User: A tyrosine on one of the target's strands faces two helices of the starting minibinder. The target is a Tim44-like domain-containing protein from Halobacteroidaceae, possibly just one domain of it.

Target: MGKENDLDKIAQTVNIWCKSLIQKDEANLKSIVNPYNFRDKEIAYKNTKLIHQEDIQYTHTEYIEHVRLLWKKRKYLQTRTRDAVTYLMKEFAIYNATLQAKIKNKNDNSVIEYNDMDASFELLKIDNQWYLSGLTNIIRINN

Starting binder: MSEEEREFLRRQLTEHAERERALPAGAGSRQERMRRIAELGWLKDRYDRVTPPSGEAEALLAEAARALERMMR

A model of the two together, with the target as the first chain:
């Protein structure tokens, strides 16, 4: 019960993040983001060469505002994870998965599909509930 | 997928696994351990997915798995 229950709750938390982006559901997003902070890291490679890296430590409020700003520019048509591997500890977890997204740019209506991003979700267990405390997203562009 | 990507992953995975072997058990803050587990884990998982089975690949994946297990204690 214990370990399997934690694994289910962790997967559910990540799924809520995915659904919240699609639905623009700020309240649902707030409910699963660590109440204190959220680390957001993005790494992009083109043909194995690092072309972009950003690593931002947000407060809870700053992360929610960041997503609000993203929603002003983007519509998330699809967001999901596949092939997840969870590294579970007593009080924290790492959920590594392939992250797939289909995103519409609201300015010009173009659509970009990301089918093979590597995502590491960081989670903390607080008062018997799992919260997202970070995400590292790795984007690979191959020609 | 290219041989360049596989070689990049092999090199990165080797480097990170060796680093973990050199560190004391429980090294770093909780945040630092989380980050190291995430990084070693995604390297291992990605390398596993894109690399044909071989003795060399199996040995490296096993070393990485042992490092992860040690980090998670």
């Amino acid at each position: 019960m214990g370990k399997e229950n934690d694994l289910d709750k962790i997967a559910q938390t990540v799924n809520i993040w995915c659904k919240s982006l699609i639905q623009k559901d700020e309240a649902n997003l707030k409910s699963i983001v660590n109440p204190y902070n959220f680390r957001d890291k993005e790494i992009a490679y083109k043909n194995t060469k690092l072309i972009h890296q950003e690593d931002i430590q947000y407060t809870h409020t700053e992360y929610i505002e960041h997503v609000r700003l993203l929603w002003k520019k983007r519509k998330y048509l699809q967001t999901r994870t596949r092939d997840a591997v969870t590294y579970l500890m007593k009080e924290f977890a790492i959920y590594n998965a392939t992250l797939q997204a289909k995103i519409k740019n609201k300015n010009d209506n173009s659509v970009i599909e990301y089918n093979d991003m590597d995502a590491s979700f960081e989670l903390l267990k607080i008062d018997n509930q799992w919260y997202l405390s970070g995400l590292t997203n790795i984007i690979r562009i191959n020609n | 997928m290219s041989e360049e990507e596989r070689e990049f992953l092999r090199r990165q995975l080797t480097e990170h696994a060796e680093r973990e072997r050199a560190l004391p058990a429980g090294a770093g803050s909780r945040q630092e351990r989380m980050r190291r587990i995430a990084e070693l884990g995604w390297l291992k998982d990605r390398y596993d997915r894109v690399t044909p089975p071989s003795g060399e690949a199996e040995a490296l994946l096993a070393e990485a798995a042992r490092a992860l297990e040690r980090m998670m204690r």

How do the two fit together?

Model: All structures and effects on binding here are computed, and only experiments could confirm them. That tyrosine is target Tyr87. The binder's second helix supplies most contacts, running past Tyr87, Phe92 and Ile94 toward Asp116 and Asp118, with the first and third helices alongside. Each round changes the binder and is compared with the reference, the best design so far.

User: What happens with Trp42→Arg + Glu56→Asp?

Model: The calculation strongly disfavors the pair and finds no reliable binding pose. Binder Trp42, on the second helix, rests against target Ile138 in the reference, while Glu56, on the third, has no steady partner. Without a pose, the cause remains open.

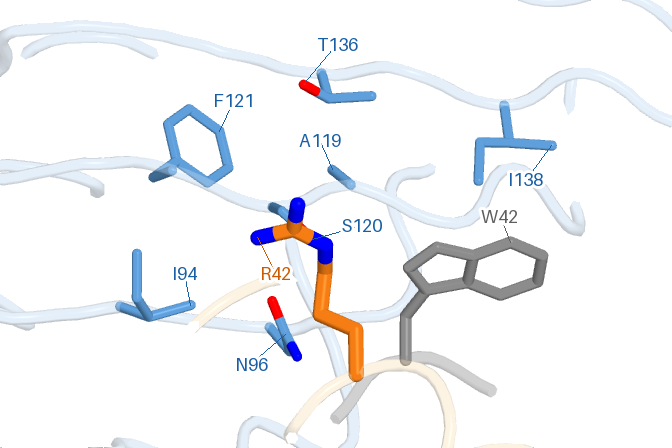
Trp42→Arg is overlaid on the reference pose near target Ser120, Thr136 and Ile138, with the old side chain gray, the new one orange and target residues blue. These views use one predicted model apiece and draw its polar contacts as dashes; the text goes by what most predictions agree on, which may be fewer bonds.

User: And Arg46→Gln + Arg49→Ala, on the second helix?

Model: This is heavily disfavored, again with no dependable pose. Binder Arg46 normally forms salt bridges with target Asp116 and Asp118, and Arg49 with Asp118. Neutral replacements probably leave that acidic patch without its countercharges.

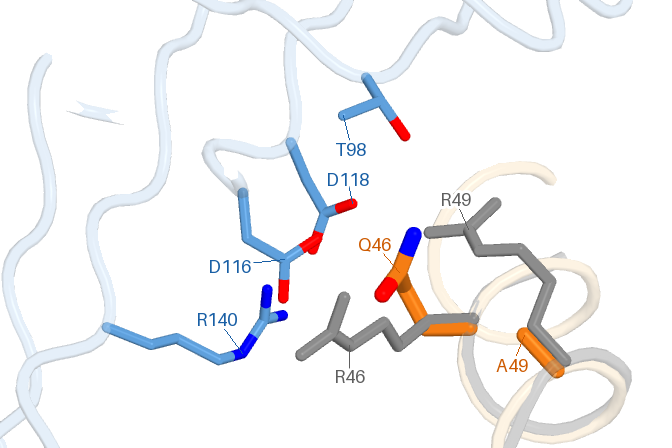
Arg46→Gln + Arg49→Ala is overlaid on the reference pose near target Asp116, Asp118 and Arg140.

User: What about Arg73→Phe, at the binder's tail?

Model: It is strongly disfavored, and the binder has no settled placement. Arg73 only grazes target Met89, so the contacts do not explain such a large effect.

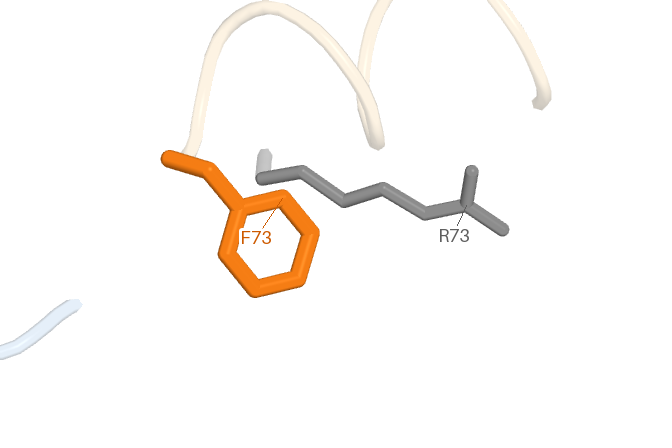
Arg73→Phe is shown with no target residue close enough to draw.

User: How does Arg33→Tyr + Arg49→Thr + Leu68→Met + Met71→Arg fare?

Model: The calculation disfavors it by a wide margin and yields no trustworthy pose. In the reference, binder Arg33 lies against target Phe92, Arg49 pairs with Asp118, and Leu68 touches Tyr87; Met71 has no regular contact. Threonine cannot keep the salt bridge, but any of these changes could contribute.

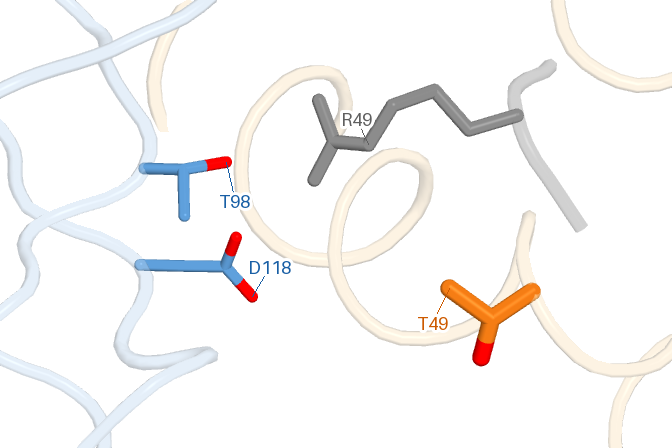
Arg49→Thr is overlaid on the reference pose near target Thr98 and Asp118.

User: What does Asp48→Arg do, on the second helix?

Model: It is favored by the calculation and enters the reference. Neither side chain steadily touches the target, and binder Arg30 loses its contact with target Glu91, so the contacts offer no explanation. A more positive binder surface might suit the acidic patch, but that is conjecture.

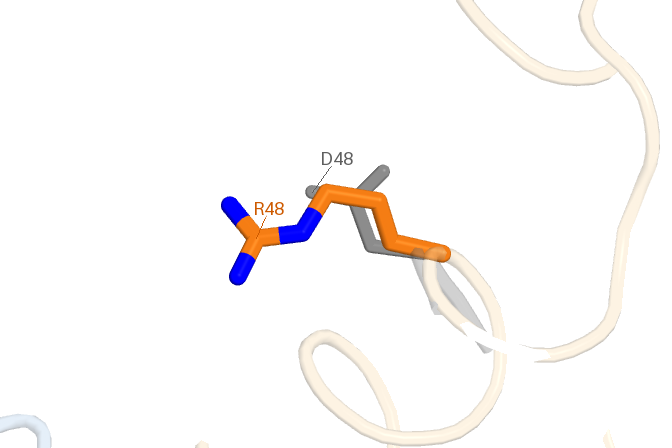
Asp48→Arg is shown with no target residue near enough to include.

User: And Glu5→Arg + Lys44→Arg?

Model: These are strongly disfavored, with no convincing pose. Binder Glu5, on the first helix, has a salt bridge to target Arg140, and reversing its charge could create repulsion. Lys44 merely brushes target Tyr87, though its change cannot be cleared of a role.

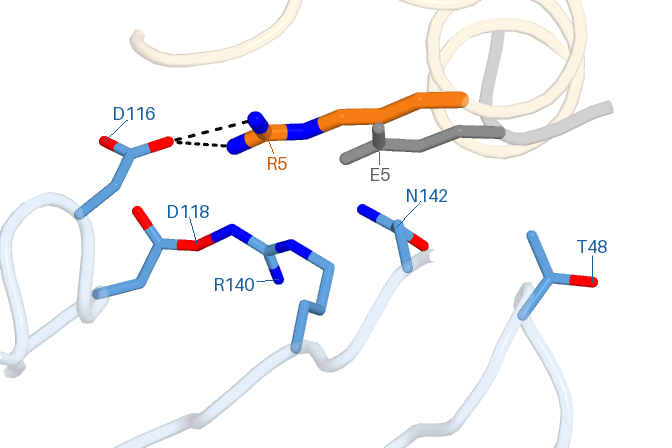
Glu5→Arg is shown near target Thr48, Arg140 and Asn142.

User: How about Met72→Gln, on the third helix?

Model: The calculation disfavors it. Glutamine still lies against target Tyr87 and Met89, as methionine does, while binder Phe8 loses touch with target Thr48. A polar amide probably suits this hydrophobic surface less well, despite its similar reach.

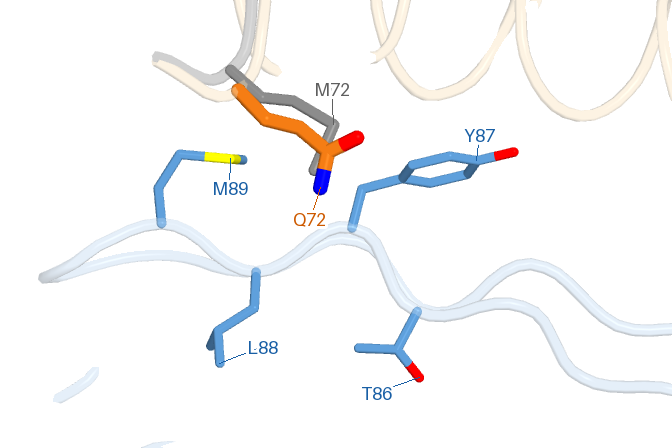
Met72→Gln is shown beside target Tyr87, Leu88 and Met89.

User: And Met72→Ser?

Model: That one is strongly disfavored. Serine hardly reaches target Tyr87, Leu88 and Met89, and binder Asp45 loses its hydrogen bond to Tyr87. Taken with glutamine, this suggests that both length and nonpolar character count here.

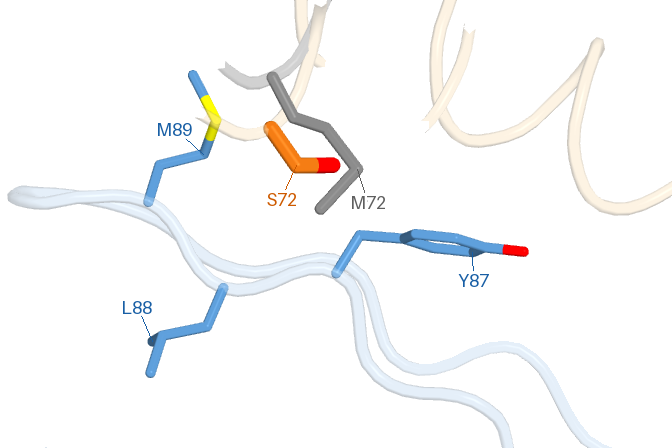
Met72→Ser is shown beside target Tyr87, Leu88 and Met89.

User: What comes of Ile37→Phe + Arg46→Ser?

Model: The pair is heavily disfavored and has no reliable pose. Binder Ile37, on the second helix, nestles among target Tyr87, Phe92 and Ile94, where a ring may fit poorly. Serine also cannot replace Arg46's salt bridges, so either change could be responsible.

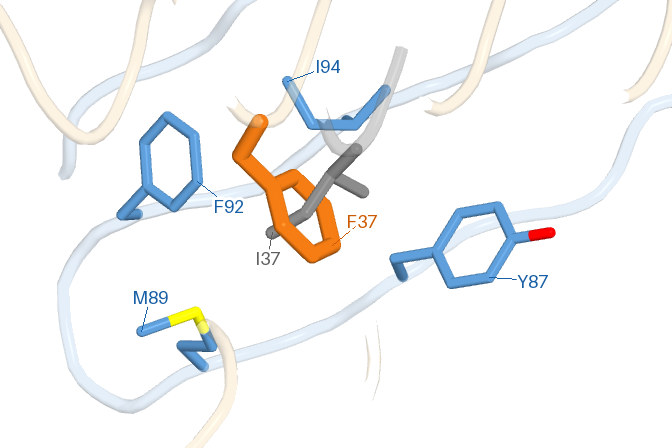
Ile37→Phe is shown among target Tyr87, Met89, Phe92 and Ile94.

User: What about Trp42→Arg + Asp45→Lys?

Model: The calculation strongly favors this pair, and both join Arg48 in the reference. Binder Arg42 keeps tryptophan's contact with target Ile138, adds Asp118 and Thr136, and hydrogen-bonds to Ser120. Asp45's contacts with target Val85 and Tyr87 give way to Lys45's hydrogen bonds with Thr98 and the Asp83 backbone. Binder Arg35 and Arg49 gain salt bridges to target Glu122 and Asp116 respectively, while Glu5 loses its bridge to Arg140.

Long, positive side chains plausibly suit this polar, acidic stretch. Since Arg42 also appears in the disfavored first round, its value seems to depend on the surrounding sequence.

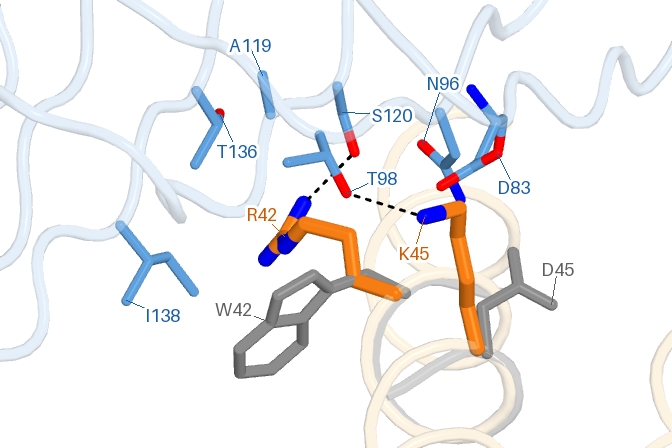
Trp42→Arg + Asp45→Lys is shown near target Asp83, Thr98, Ser120 and Ile138.

User: How does Glu4→Gln + Arg30→Ile + Ile37→Gln + Met72→Ile do?

Model: It is disfavored by a large margin. Binder position 4 loses a hydrogen bond to target Thr48, and position 30 shifts from target Phe92 to Met89. Gln37 keeps target Tyr87 but loses Ile94, and Ile72 holds neither Tyr87 nor Met89. Poorer coverage of the hydrophobic patch is a likely contributor.

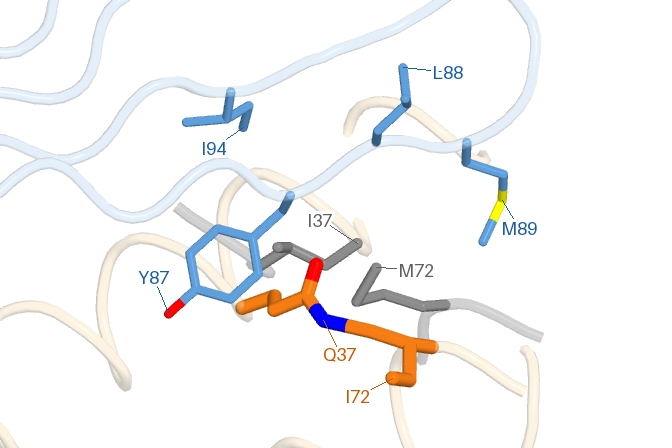
Ile37→Gln + Met72→Ile is shown near target Tyr87, Met89 and Ile94.

User: And Met34→Gly + Arg35→Lys + Ala38→Gln + Arg42→His, all on the second helix?

Model: The calculation strongly disfavors them. Glycine gives up nearly all of binder Met34's packing against target Phe92, Ile94, Glu122 and Leu124, and may destabilize the helix. Lys35 loses the bridge to target Glu122 and sits near the like-charged Lys41. Gln38 gains a hydrogen bond to Glu122, and His42 keeps one to target Ser120 while leaving Thr136 and Ile138. The new bonding apparently cannot offset the losses.

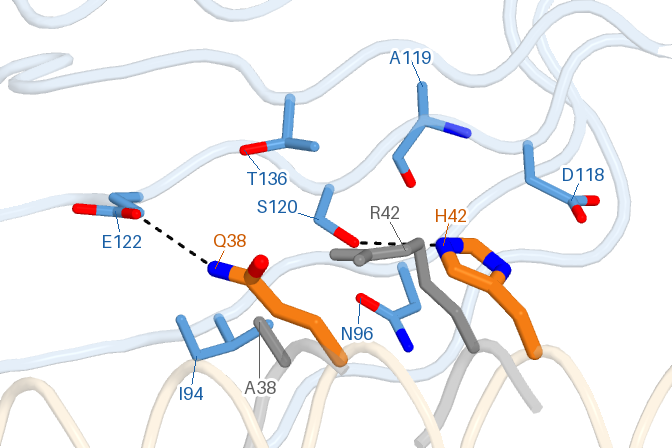
Arg42→His + Ala38→Gln is shown near target Ile94, Asn96, Ser120 and Glu122.

User: What of Leu9→Lys + Met71→Phe?

Model: This pair is heavily disfavored. Binder position 9 loses a faint contact with target Arg140, while Phe71 meets target Met89 more fully than methionine does. Meanwhile binder Arg30 leaves target Phe92, and Met34 trades Glu122 and Leu124 for Tyr87, suggesting a shift into a less suitable position.

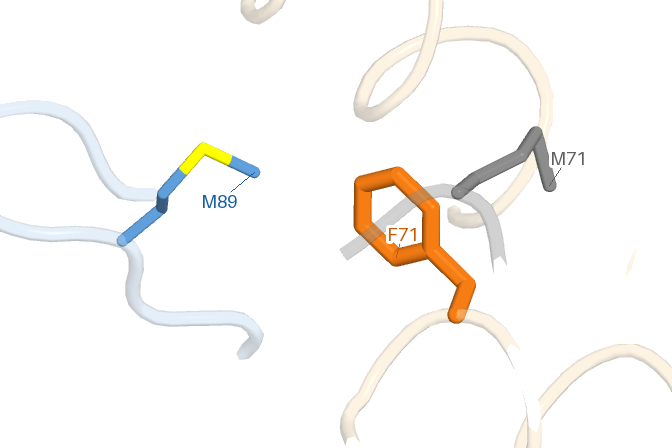
Met71→Phe is shown beside target Met89.

User: How about Phe8→Trp + Ala38→Glu?

Model: Together they are strongly disfavored. Binder Trp8 loses phenylalanine's packing on target Tyr45 and Thr48. Glu38 reaches target Ser120 and Thr136 but lacks alanine's backbone hydrogen bond to Asn96, and binder Arg42 loses packing on those same serine and threonine residues. The larger side chain may crowd its neighbor, though its effect is not isolated.

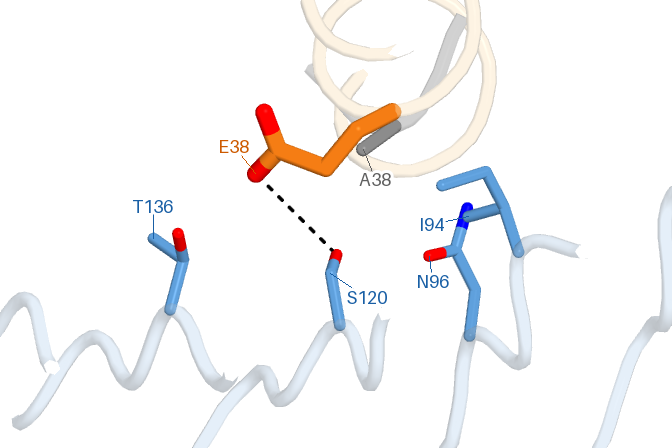
Ala38→Glu is shown near target Ile94, Asn96, Ser120 and Thr136.

User: And Gln12→Asn + Arg30→Ala + Lys45→Leu + Arg46→Leu?

Model: The calculation disfavors this set sharply. Binder Asn12 loses a light touch on target Tyr45, and Ala30 scarcely reaches target Phe92. Leu45 cannot hydrogen-bond to target Asp83 or Thr98 as lysine does, and Leu46 touches Asp118 without a salt bridge. Binder Arg49 also loses its bridge to target Asp116. Nonpolar side chains seem poorly matched to this acidic region.

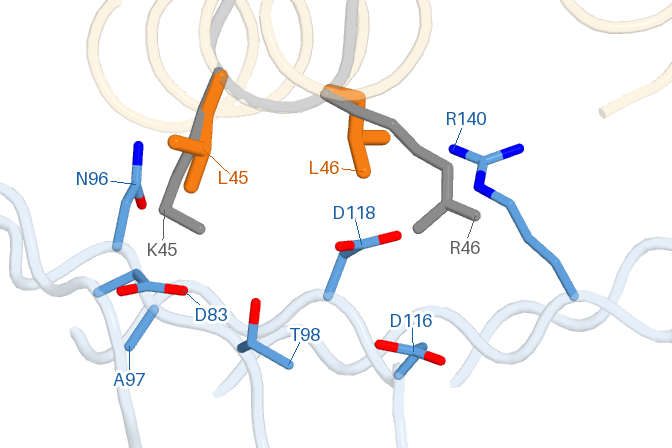
Lys45→Leu + Arg46→Leu is shown near target Asp83, Thr98, Asp116 and Asp118.

User: What happens with Ala17→Val + Gln31→Glu + Arg35→Glu + Glu56→Asp?

Model: The set is favored by the calculation, and all four pass into the reference. Binder Arg35 pairs with target Glu122 but sits close to the positive Arg39; Glu35 instead forms salt bridges with both Arg39 and Lys41. Binder Arg30 also gains contact with target Leu124, while Arg42 packs less against Ser120. The other three positions have no steady contacts before or after, making the charge reversal the likeliest explanation, although it is not tested alone.

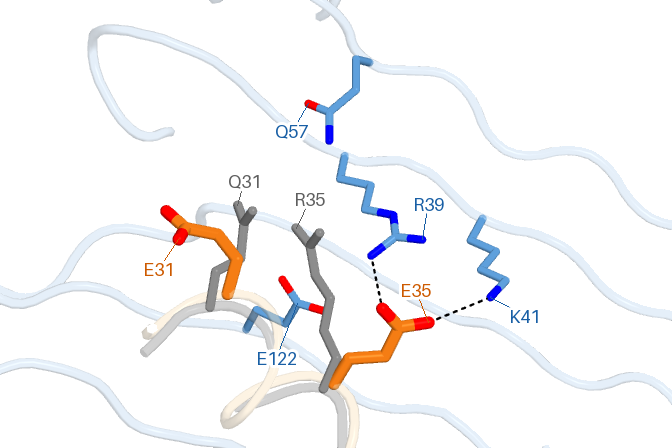
Arg35→Glu + Gln31→Glu is shown near target Arg39, Lys41 and Glu122.

User: And Ile37→Ser?

Model: It is strongly disfavored, leaving no credible pose. Binder Ile37 contacts target Tyr87, Phe92 and Ile94 together, and a small polar serine probably leaves a gap among them.

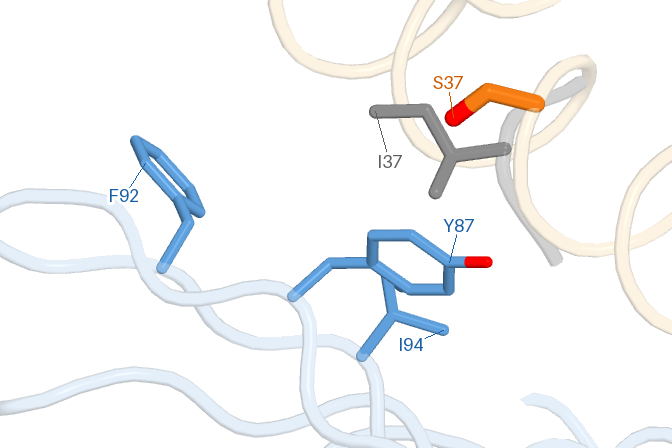
Ile37→Ser is shown among target Tyr87, Phe92 and Ile94.

User: Which design comes out best overall?

Model: The one carrying Ala17→Val + Gln31→Glu + Arg35→Glu + Trp42→Arg + Asp45→Lys + Asp48→Arg + Glu56→Asp. The calculation strongly favors it over the start and predicts its interface with confidence.

Final binder: MSEEEREFLRRQLTEHVERERALPAGAGSREERMERIAELGRLKKRYRRVTPPSGDAEALLAEAARALERMMR

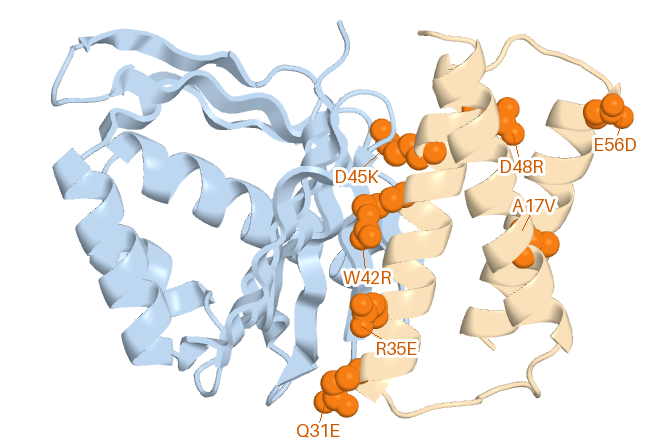
The final complex shows the target in pale blue and the binder in pale orange, with side chains that differ from the start as orange spheres.

User: What does this target want from a binder?

Model: The predictions favor nonpolar coverage of the target's Tyr87, Met89, Phe92, Ile94 and Leu124, supplied by binder Met34, Ile37, Leu68 and Met72. Single changes give the clearest support to isoleucine at 37 and a long hydrophobic side chain at 72. Binder Phe8 covers target Tyr45 and Thr48, and the small Ala38 lies against Ile94 with its backbone bonded to Asn96.

Around that core, they favor complementary charges, though the evidence comes from combined changes. Binder Arg42, Lys45, Arg46 and Arg49 face the region of target Asp83, Thr98, Asp116, Asp118 and Ser120, while Glu35 meets target Arg39 and Lys41.

The predictions argue against small or polar residues at binder positions 37 and 72 and, less directly, against enlarging Ala38 or stripping positive charge from positions 45, 46 and 49. Even lightly contacting positions call for care, as the binder's Arg73 shows.